The binder covers a mixed surface on a bacterial DUF1064 domain-containing protein: a largely hydrophobic strand, flanked by one helix rich in lysine and another bearing aspartates. It is a 91-residue minibinder that meets this surface with four strands of its own. All structures and binding outcomes here come from computation, and none has been measured.

Target sequence: MSQRVYEDVGRGRYDINGKEMFFRSKWEANYALYLDFLVKQKQIKKWAYEEDTFIFDKIKFGTRSYKPDFKVYNEDKNFEYHEVKGHMTARSKTQIKRMAKYYPDIKLIIIDEDIYEDIKKKLGKMLKFY

Starting binder sequence: MSLEELKERVRELVEEVRKAKAEGRSVPYSEVKRLIEEIKREDPSVKLGFYESGNYLDITLILSDGSAAIFTGRKDENGEYLIKLVFYEPR

This is the structural model for those sequences.
């Protein structure tokens, strides 16, 4: 049996309303389509993919970092991060705990499978999810 | 609320949500809202994220001893957020 299904859900370039962008998964590409819809509905101002990297100040063990999937702007200085997670791994749990510990004022929202599937059910056909 | 009381409340919430999942149901946010609001007003040493984003709700609880619980919720047809446990790591 071919492993081609894996390639179809994975990393690659996607068209987001006329703009070609690289995403690490189909879910991320589809979430970008959703965020773009929210921009068109004026529910958010803009969004960016993997725009910021957070460094955790853990001198004992060297530098560790975390790059949230999406930065979502309600205004230029009013933003939050969305992390699209189909499955919560030990690494993801550690990153989330470190964000809460070292950057408590940063708003990080987890878009899990239930939230993603609800968006897809309600809007996936209209937004032409991949 | 003391840290130990808060830890007990979080443990009970996690167990209720786990029980609901095993029974094929979800916990309405309205049933836990009072606890979440108390946490939001509590001792500044507690790390708490609580966010409402359209039809979705995220609750991140990081206690001062390092224990953590994360819940997400989606709004049902009645406007009620139905929460689920994303992960729980007690200390």
């Amino acid at each position: 049996m071919s492993q081609r299904v894996y390639e179809d859900v994975g990393r690659g370039r996607y068209d987001i309303n006329g703009k070609e962008m690289f995403f690490r998964s189909k879910w991320e590409a589809n979430y970008a389509l959703y965020l773009d819809f929210l921009v068109k509905q004026k529910q958010i101002k803009k969004w960016a993919y993997e725009e910021d990297t957070f460094i955790f100040d853990k001198i004992k063990f060297g530098t560790r970092s975390y790059k949230p999937d999406f930065k979502v702007y309600n205004e230029d200085k009013n933003f939050e991060y969305h992390e699209v997670k189909g499955h919560m791994t030990a690494r993801s749990k550690t990153q989330i705990k470190r964000m809460a510990k070292y950057y408590p004022d940063i708003k990080l929202i987890i878009i899990d499978e239930d939230i993603y599937e609800d968006i897809k059910k309600k809007l996936g056909k209209m937004l032409k999810f991949y | 609320m003391s840290l130990e009381e808060l830890k007990e409340r979080v443990r009970e919430l996690v167990e209720e949500v786990r029980k609901a999942k095993a029974e094929g149901r979800s916990v309405p946010y309205s049933e836990v809202k009072r606890l979440i609001e108390e946490i939001k007003r509590e001792d500044p040493s507690v790390k708490l994220g609580f966010y409402e984003s359209g039809n979705y709700l995220d609750i991140t609880l990081i206690l001062s001893d390092g224990s953590a619980a994360i819940f997400t919720g989606r709004k049902d047809e009645n406007g009620e957020y139905l929460i689920k446990l994303v992960f729980y790591e007690p200390r």

Each variant carries a mutation in the binder and is compared with the template, the best design so far.

Q: Binder I70, on strand 3, only grazes target I96. What does shortening it with I70V do?

A: The mutation is predicted to strengthen binding, and this variant becomes the template. V70 still only grazes I96, while binder Y56 loses contact with target D118 and I119, and binder D58 with target I109. These contacts do not explain the gain.

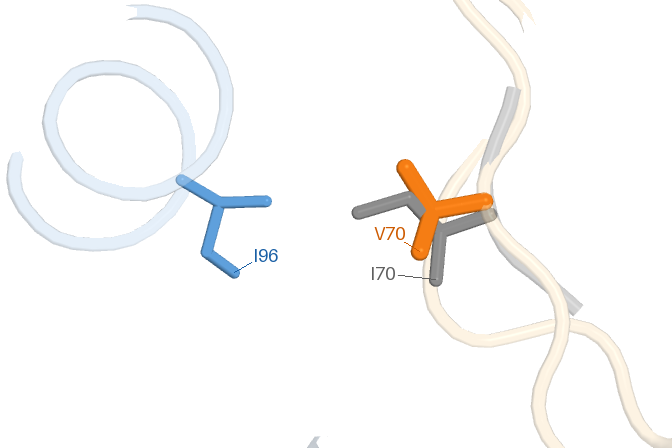
I70V beside target I96, with the old side chain gray, the new one orange and the target blue. In every panel, a dashed line is a polar contact in that particular model; the discussion ignores those that don't recur across predictions.

Q: Binder G66, on strand 3, has no lasting contact with the target. How does G66D fare?

A: Computed binding is about the same, so G66 stays. D66 forms a salt bridge and a backbone hydrogen bond with target K97, but the cost of shedding water may offset them.

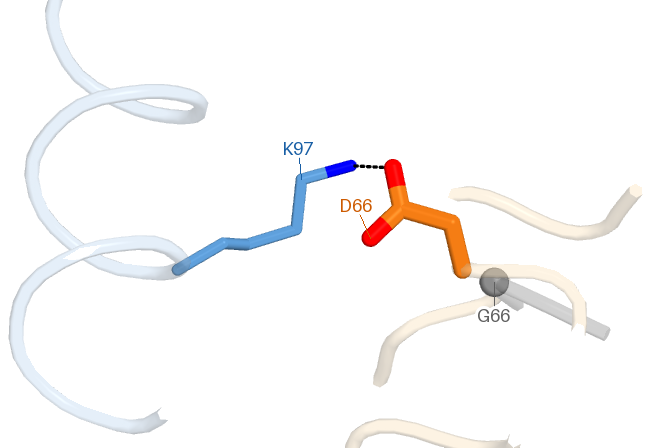
G66D with target K97.

Q: On strand 1, binder Y51 lies against target E80, K107, L108 and I109. What follows from Y51H?

A: The modelled interaction hardly changes, and the template keeps Y51. Histidine touches K107 and hydrogen-bonds to the backbone of target I106. Binder S53 gains a hydrogen bond to E80, and both it and binder D58 reach I109, perhaps compensating for the smaller ring.

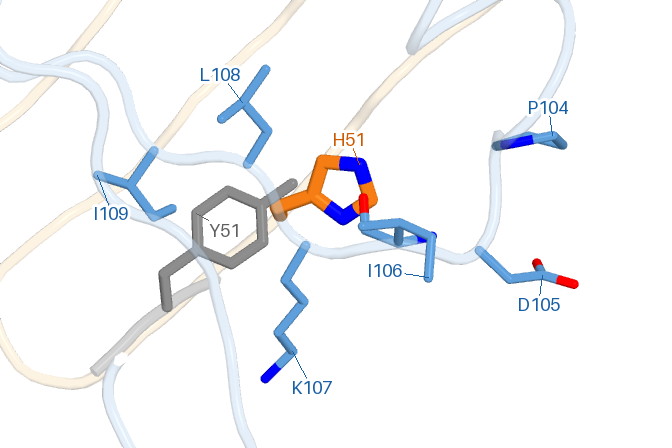
Y51H near target P104 through I109, with the old binder laid onto the new pose.

Q: Binder F87, on strand 4, rests against target M88, K93 and I96. What is the effect of F87A?

A: Computed binding goes down sharply, and F87 stays. The variant cannot be placed reliably on the target. A methyl group presumably cannot replace the ring's broad contact with this greasy patch.

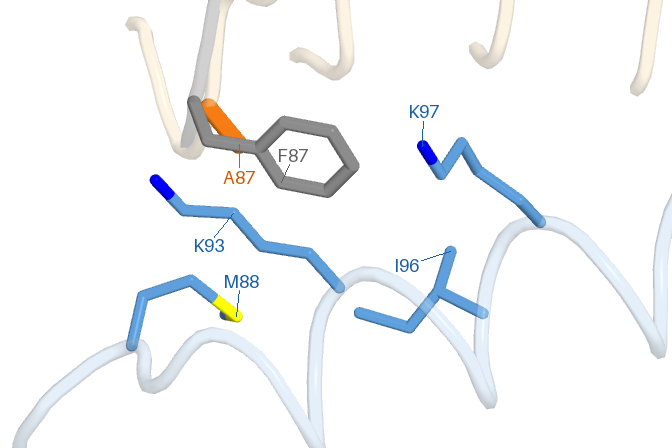
F87A laid onto the earlier design's pose, with target M88, K93, I96 and K97.

Q: Binder K47, on strand 1, touches target A100 and hydrogen-bonds to the backbone of target I106. What happens with K47V?

A: It is predicted to boost binding greatly and joins the template. V47 sits against target A100 and K101, where a compact nonpolar group probably fits better than another positive charge. Nearby, binder E52 gains a backbone hydrogen bond to target K107, binder S53 bonds to target E80, and binder D58 regains target I109. Binder Y51 and Y56 lose touch with target I109 and I115, respectively.

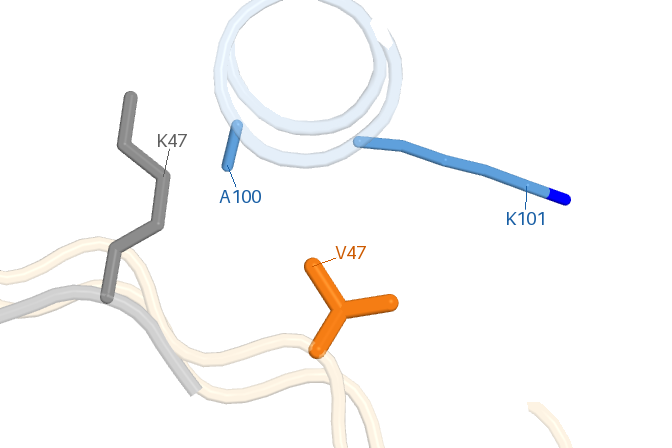
K47V with target A100 and K101, the old binder laid onto the new pose.

Q: Binder F87 now contacts target M88, K93, I96 and K97. What does adding a hydroxyl through F87Y do?

A: The modelled interaction gets much weaker, so the template stands. No dependable bound arrangement emerges. One possible reason is that the hydroxyl at the ring's tip would be buried without a hydrogen-bonding partner.

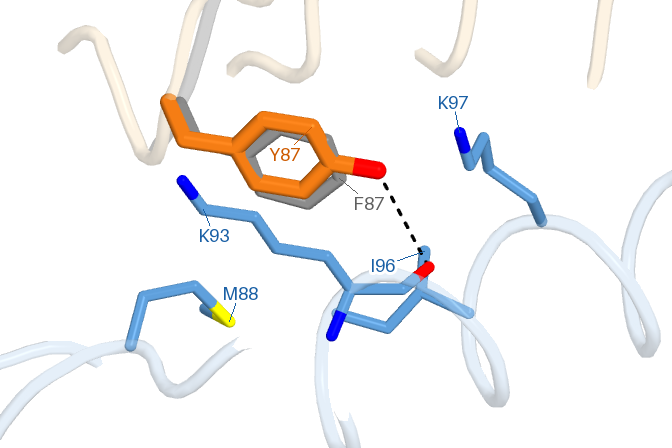
F87Y among target M88, K93, I96 and K97.

Q: Binder E52, on strand 1, makes a backbone hydrogen bond to target K107. How does E52M compare?

A: It is strongly disfavored by the calculation and is dropped. M52 lacks that bond and has no stable target contact. The strand may shift locally, though the contacts do not show why methionine would cause this.

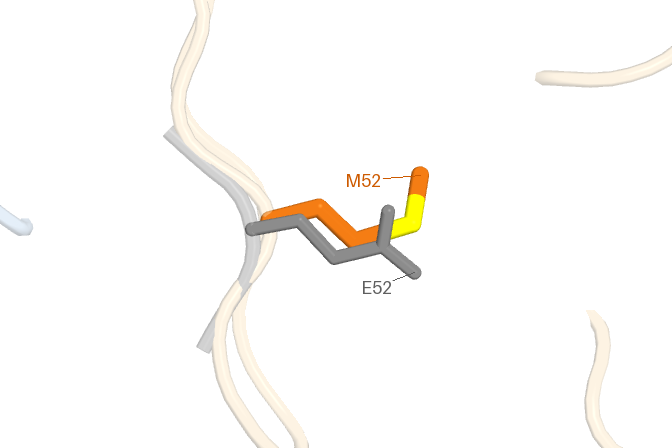
E52M, with no target residue close enough to draw.

Q: On strand 2, binder D58 touches target I109 and I110 and hydrogen-bonds to the I110 backbone. What comes of D58T?

A: Computed binding goes up markedly, and T58 enters the template. Threonine keeps both interactions with I110, likely without the cost of burying a charge beside hydrophobic residues. Binder Y56 trades target H82 and I109 for I115 and a hydrogen bond to target Y34. Binder R74 replaces binder K21 as the salt-bridge partner of target D114.

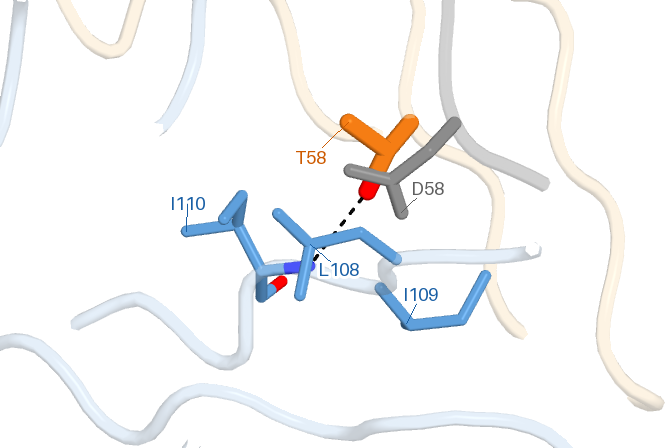
D58T beside target L108, I109 and I110.

Q: Binder T58 leans on target I110 and bonds to its backbone. What does removing a methyl group with T58S do?

A: Predicted binding holds about level, and T58 remains. Serine keeps the hydrogen bond but loses the close packing, while binder V70 settles against target I96. This suggests that a small, uncharged hydrogen-bonding group matters more than the methyl.

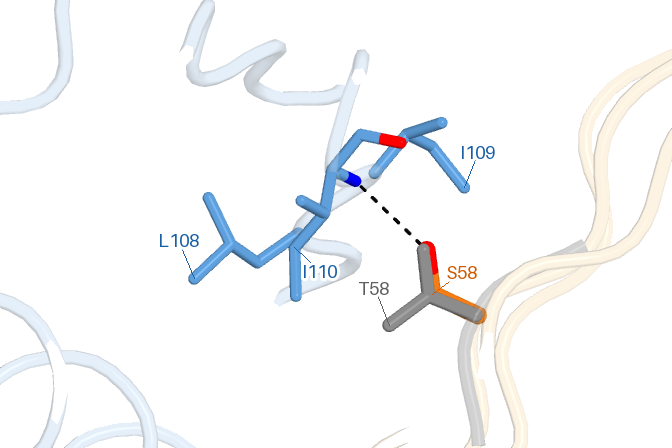
T58S beside target L108, I109 and I110.

Q: Binder E52 still has its backbone hydrogen bond to target K107. How does the branched side chain of E52I fare?

A: The calculation shows no clear preference, so E52 stays. I52 preserves the bond, which methionine lost in an earlier template. Backbone placement therefore seems more important here than charge.

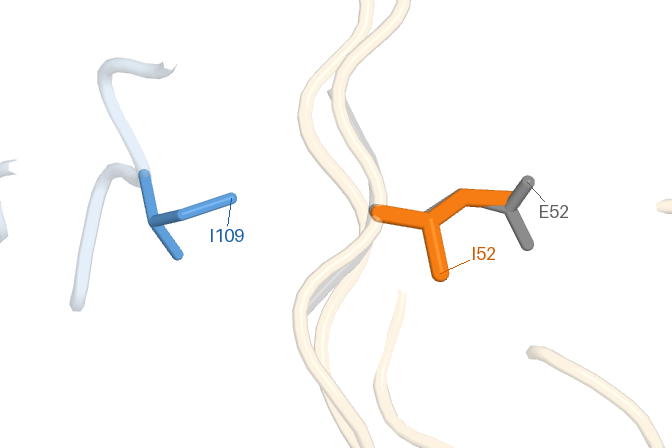
E52I near target I109.

Q: Binder K84, on strand 4, touches target D114. What results from K84H?

A: Computed binding is essentially unchanged, and K84 is kept. Histidine hydrogen-bonds to target D112 and contacts D112, D114 and I115. The salt bridge to D114 passes from binder R74 back to K21, and binder Y56 and T58 reach target I109. The rearrangement appears to be an even trade.

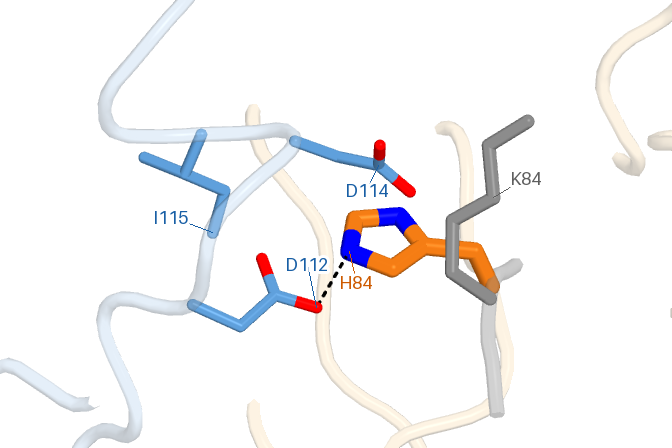
K84H with target D112, D114 and I115.

Q: Binder V86, on strand 4, sits against target M88. What does enlarging it with V86L do?

A: The modelled interaction is about as strong as before, leaving V86 in place. Leucine reaches target I110 as well as M88, while binder V70 meets target I96 and binder E89 meets target K93. Added contacts alone evidently need not improve the prediction.

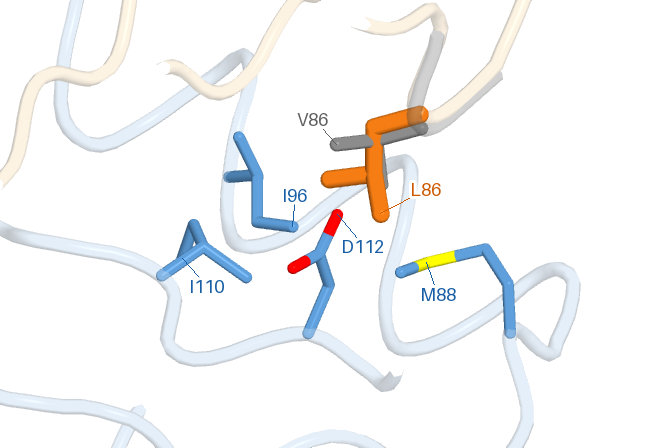
V86L with target M88, I96, I110 and D112.

Q: Binder F87 nestles among target M88, K93, I96 and K97. What happens with the larger ring of F87W?

A: Little change in binding is predicted, and F87 stays. Tryptophan covers M88, K93 and I96, though both it and binder A68 lack the K97 contact. Given the alanine and tyrosine results on earlier templates, the patch seems to accept a large ring without a hydroxyl at its tip.

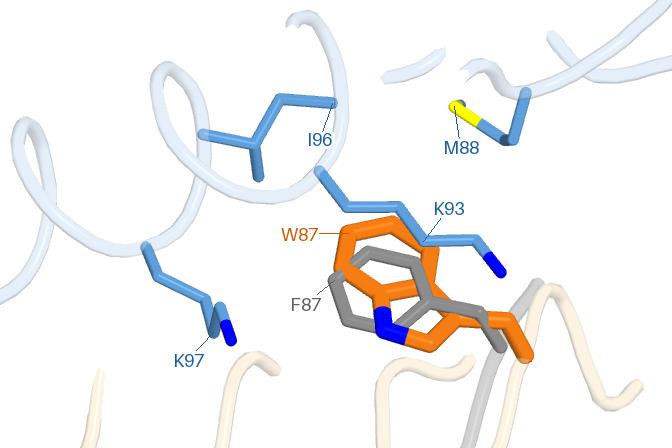
F87W among target M88, K93, I96 and K97.

Q: Binder K84 lies against target D114. What follows when K84E reverses its charge?

A: The mutation is predicted to diminish binding severely and is discarded. The model finds no trustworthy placement for this variant. Repulsion from target D112 and D114 is the likely cause, a penalty that lysine and histidine avoid.

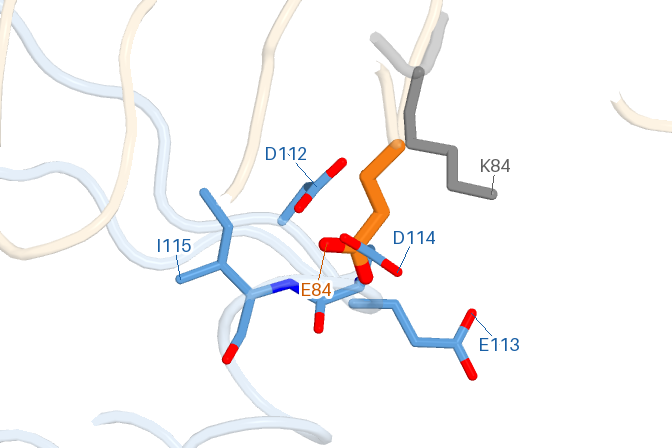
K84E laid onto the earlier design's pose, with target D112, E113, D114 and I115.

Q: Binder E52 meets target K107 through a backbone hydrogen bond. What does the acid-to-amide change E52Q do?

A: Computed binding stays roughly where it was, as does the template. Q52 retains the bond, again suggesting that the negative charge contributes little.

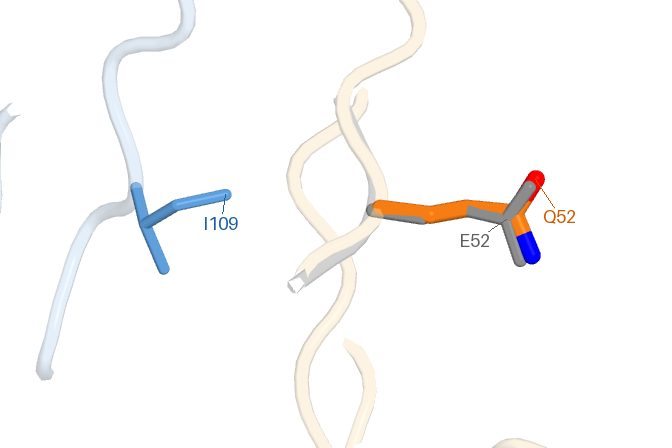
E52Q near target I109.

Q: Binder S53, on strand 1, hydrogen-bonds to target E80 and touches target I109. How does S53D compare?

A: It is neither favored nor disfavored by the calculation, and S53 stays. Aspartate brings its negative charge up against E80 but hydrogen-bonds to target H82. The new bond may balance the repulsion.

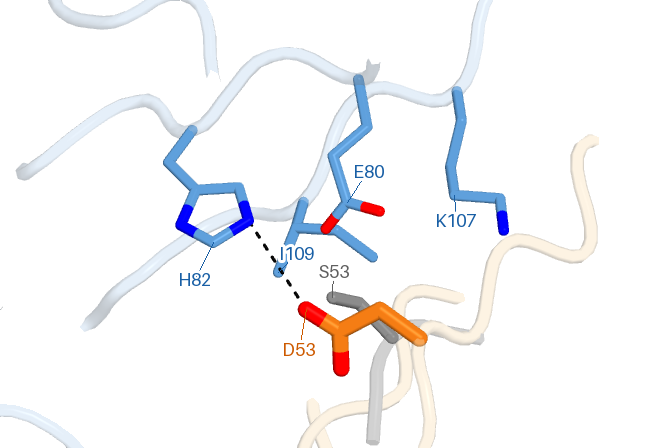
S53D with target E80, H82, K107 and I109.

Q: Binder K84 contacts target D114. What is the effect of K84R, which keeps the positive charge?

A: Predicted binding is much the same, so K84 remains. Arginine adds a salt bridge to D114. Across the variants here, avoiding a negative charge seems to count for more than any particular bond.

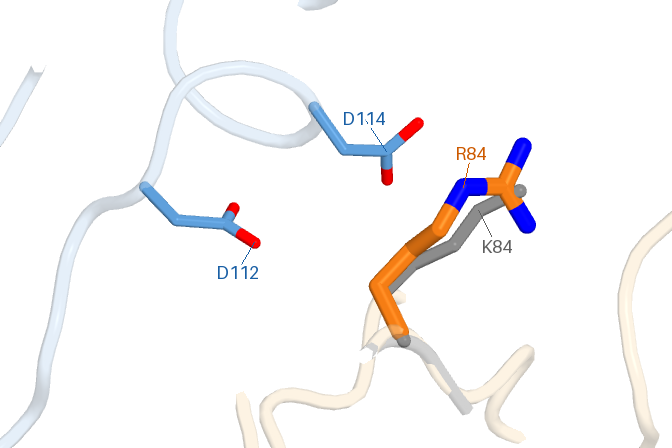
K84R with target D112 and D114.

Q: Binder E52 holds its backbone bond to target K107. What does shortening the acid with E52D do?

A: The modelled interaction barely shifts, and E52 is retained. D52 keeps the backbone bond, consistent with that bond being what matters here. Binder S53 loses its hydrogen bond to target E80, while binder R74 gains packing contact with target D114.

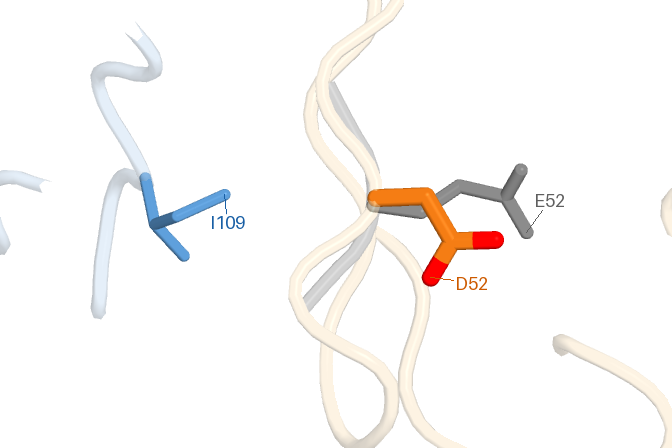
E52D near target I109.

The best design overall is K47V+D58T+I70V. It is predicted to bind far more strongly than the starting binder, and its interface is modelled with confidence.

Final binder sequence: MSLEELKERVRELVEEVRKAKAEGRSVPYSEVKRLIEEIKREDPSVVLGFYESGNYLTITLILSDGSAAVFTGRKDENGEYLIKLVFYEPR

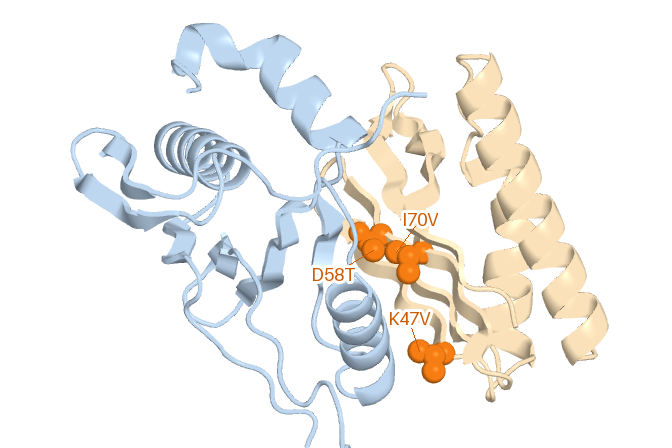
The final complex, with the target pale blue, the binder pale orange and the side chains of K47V+D58T+I70V as orange spheres.

Against this target, the predictions favor a compact nonpolar side chain at binder position 47, facing target A100 and K101, and a small hydroxyl-bearing one at binder position 58, bonded to the backbone of target I110. Binder position 87 does best with phenylalanine or tryptophan against target M88, K93 and I96. Valine is preferred to isoleucine at binder position 70, for unclear reasons.

Binder position 52 accepts varied side chains provided its backbone bond to target K107 survives. Near the target's acidic D112, D114 and D118, the model accepts lysine, arginine or histidine at binder position 84, and binder R74 supplies salt bridges. The choices predicted to be most harmful are alanine or tyrosine at binder position 87, methionine at 52, glutamate at 84, and a return to the original charged residues at 47 and 58.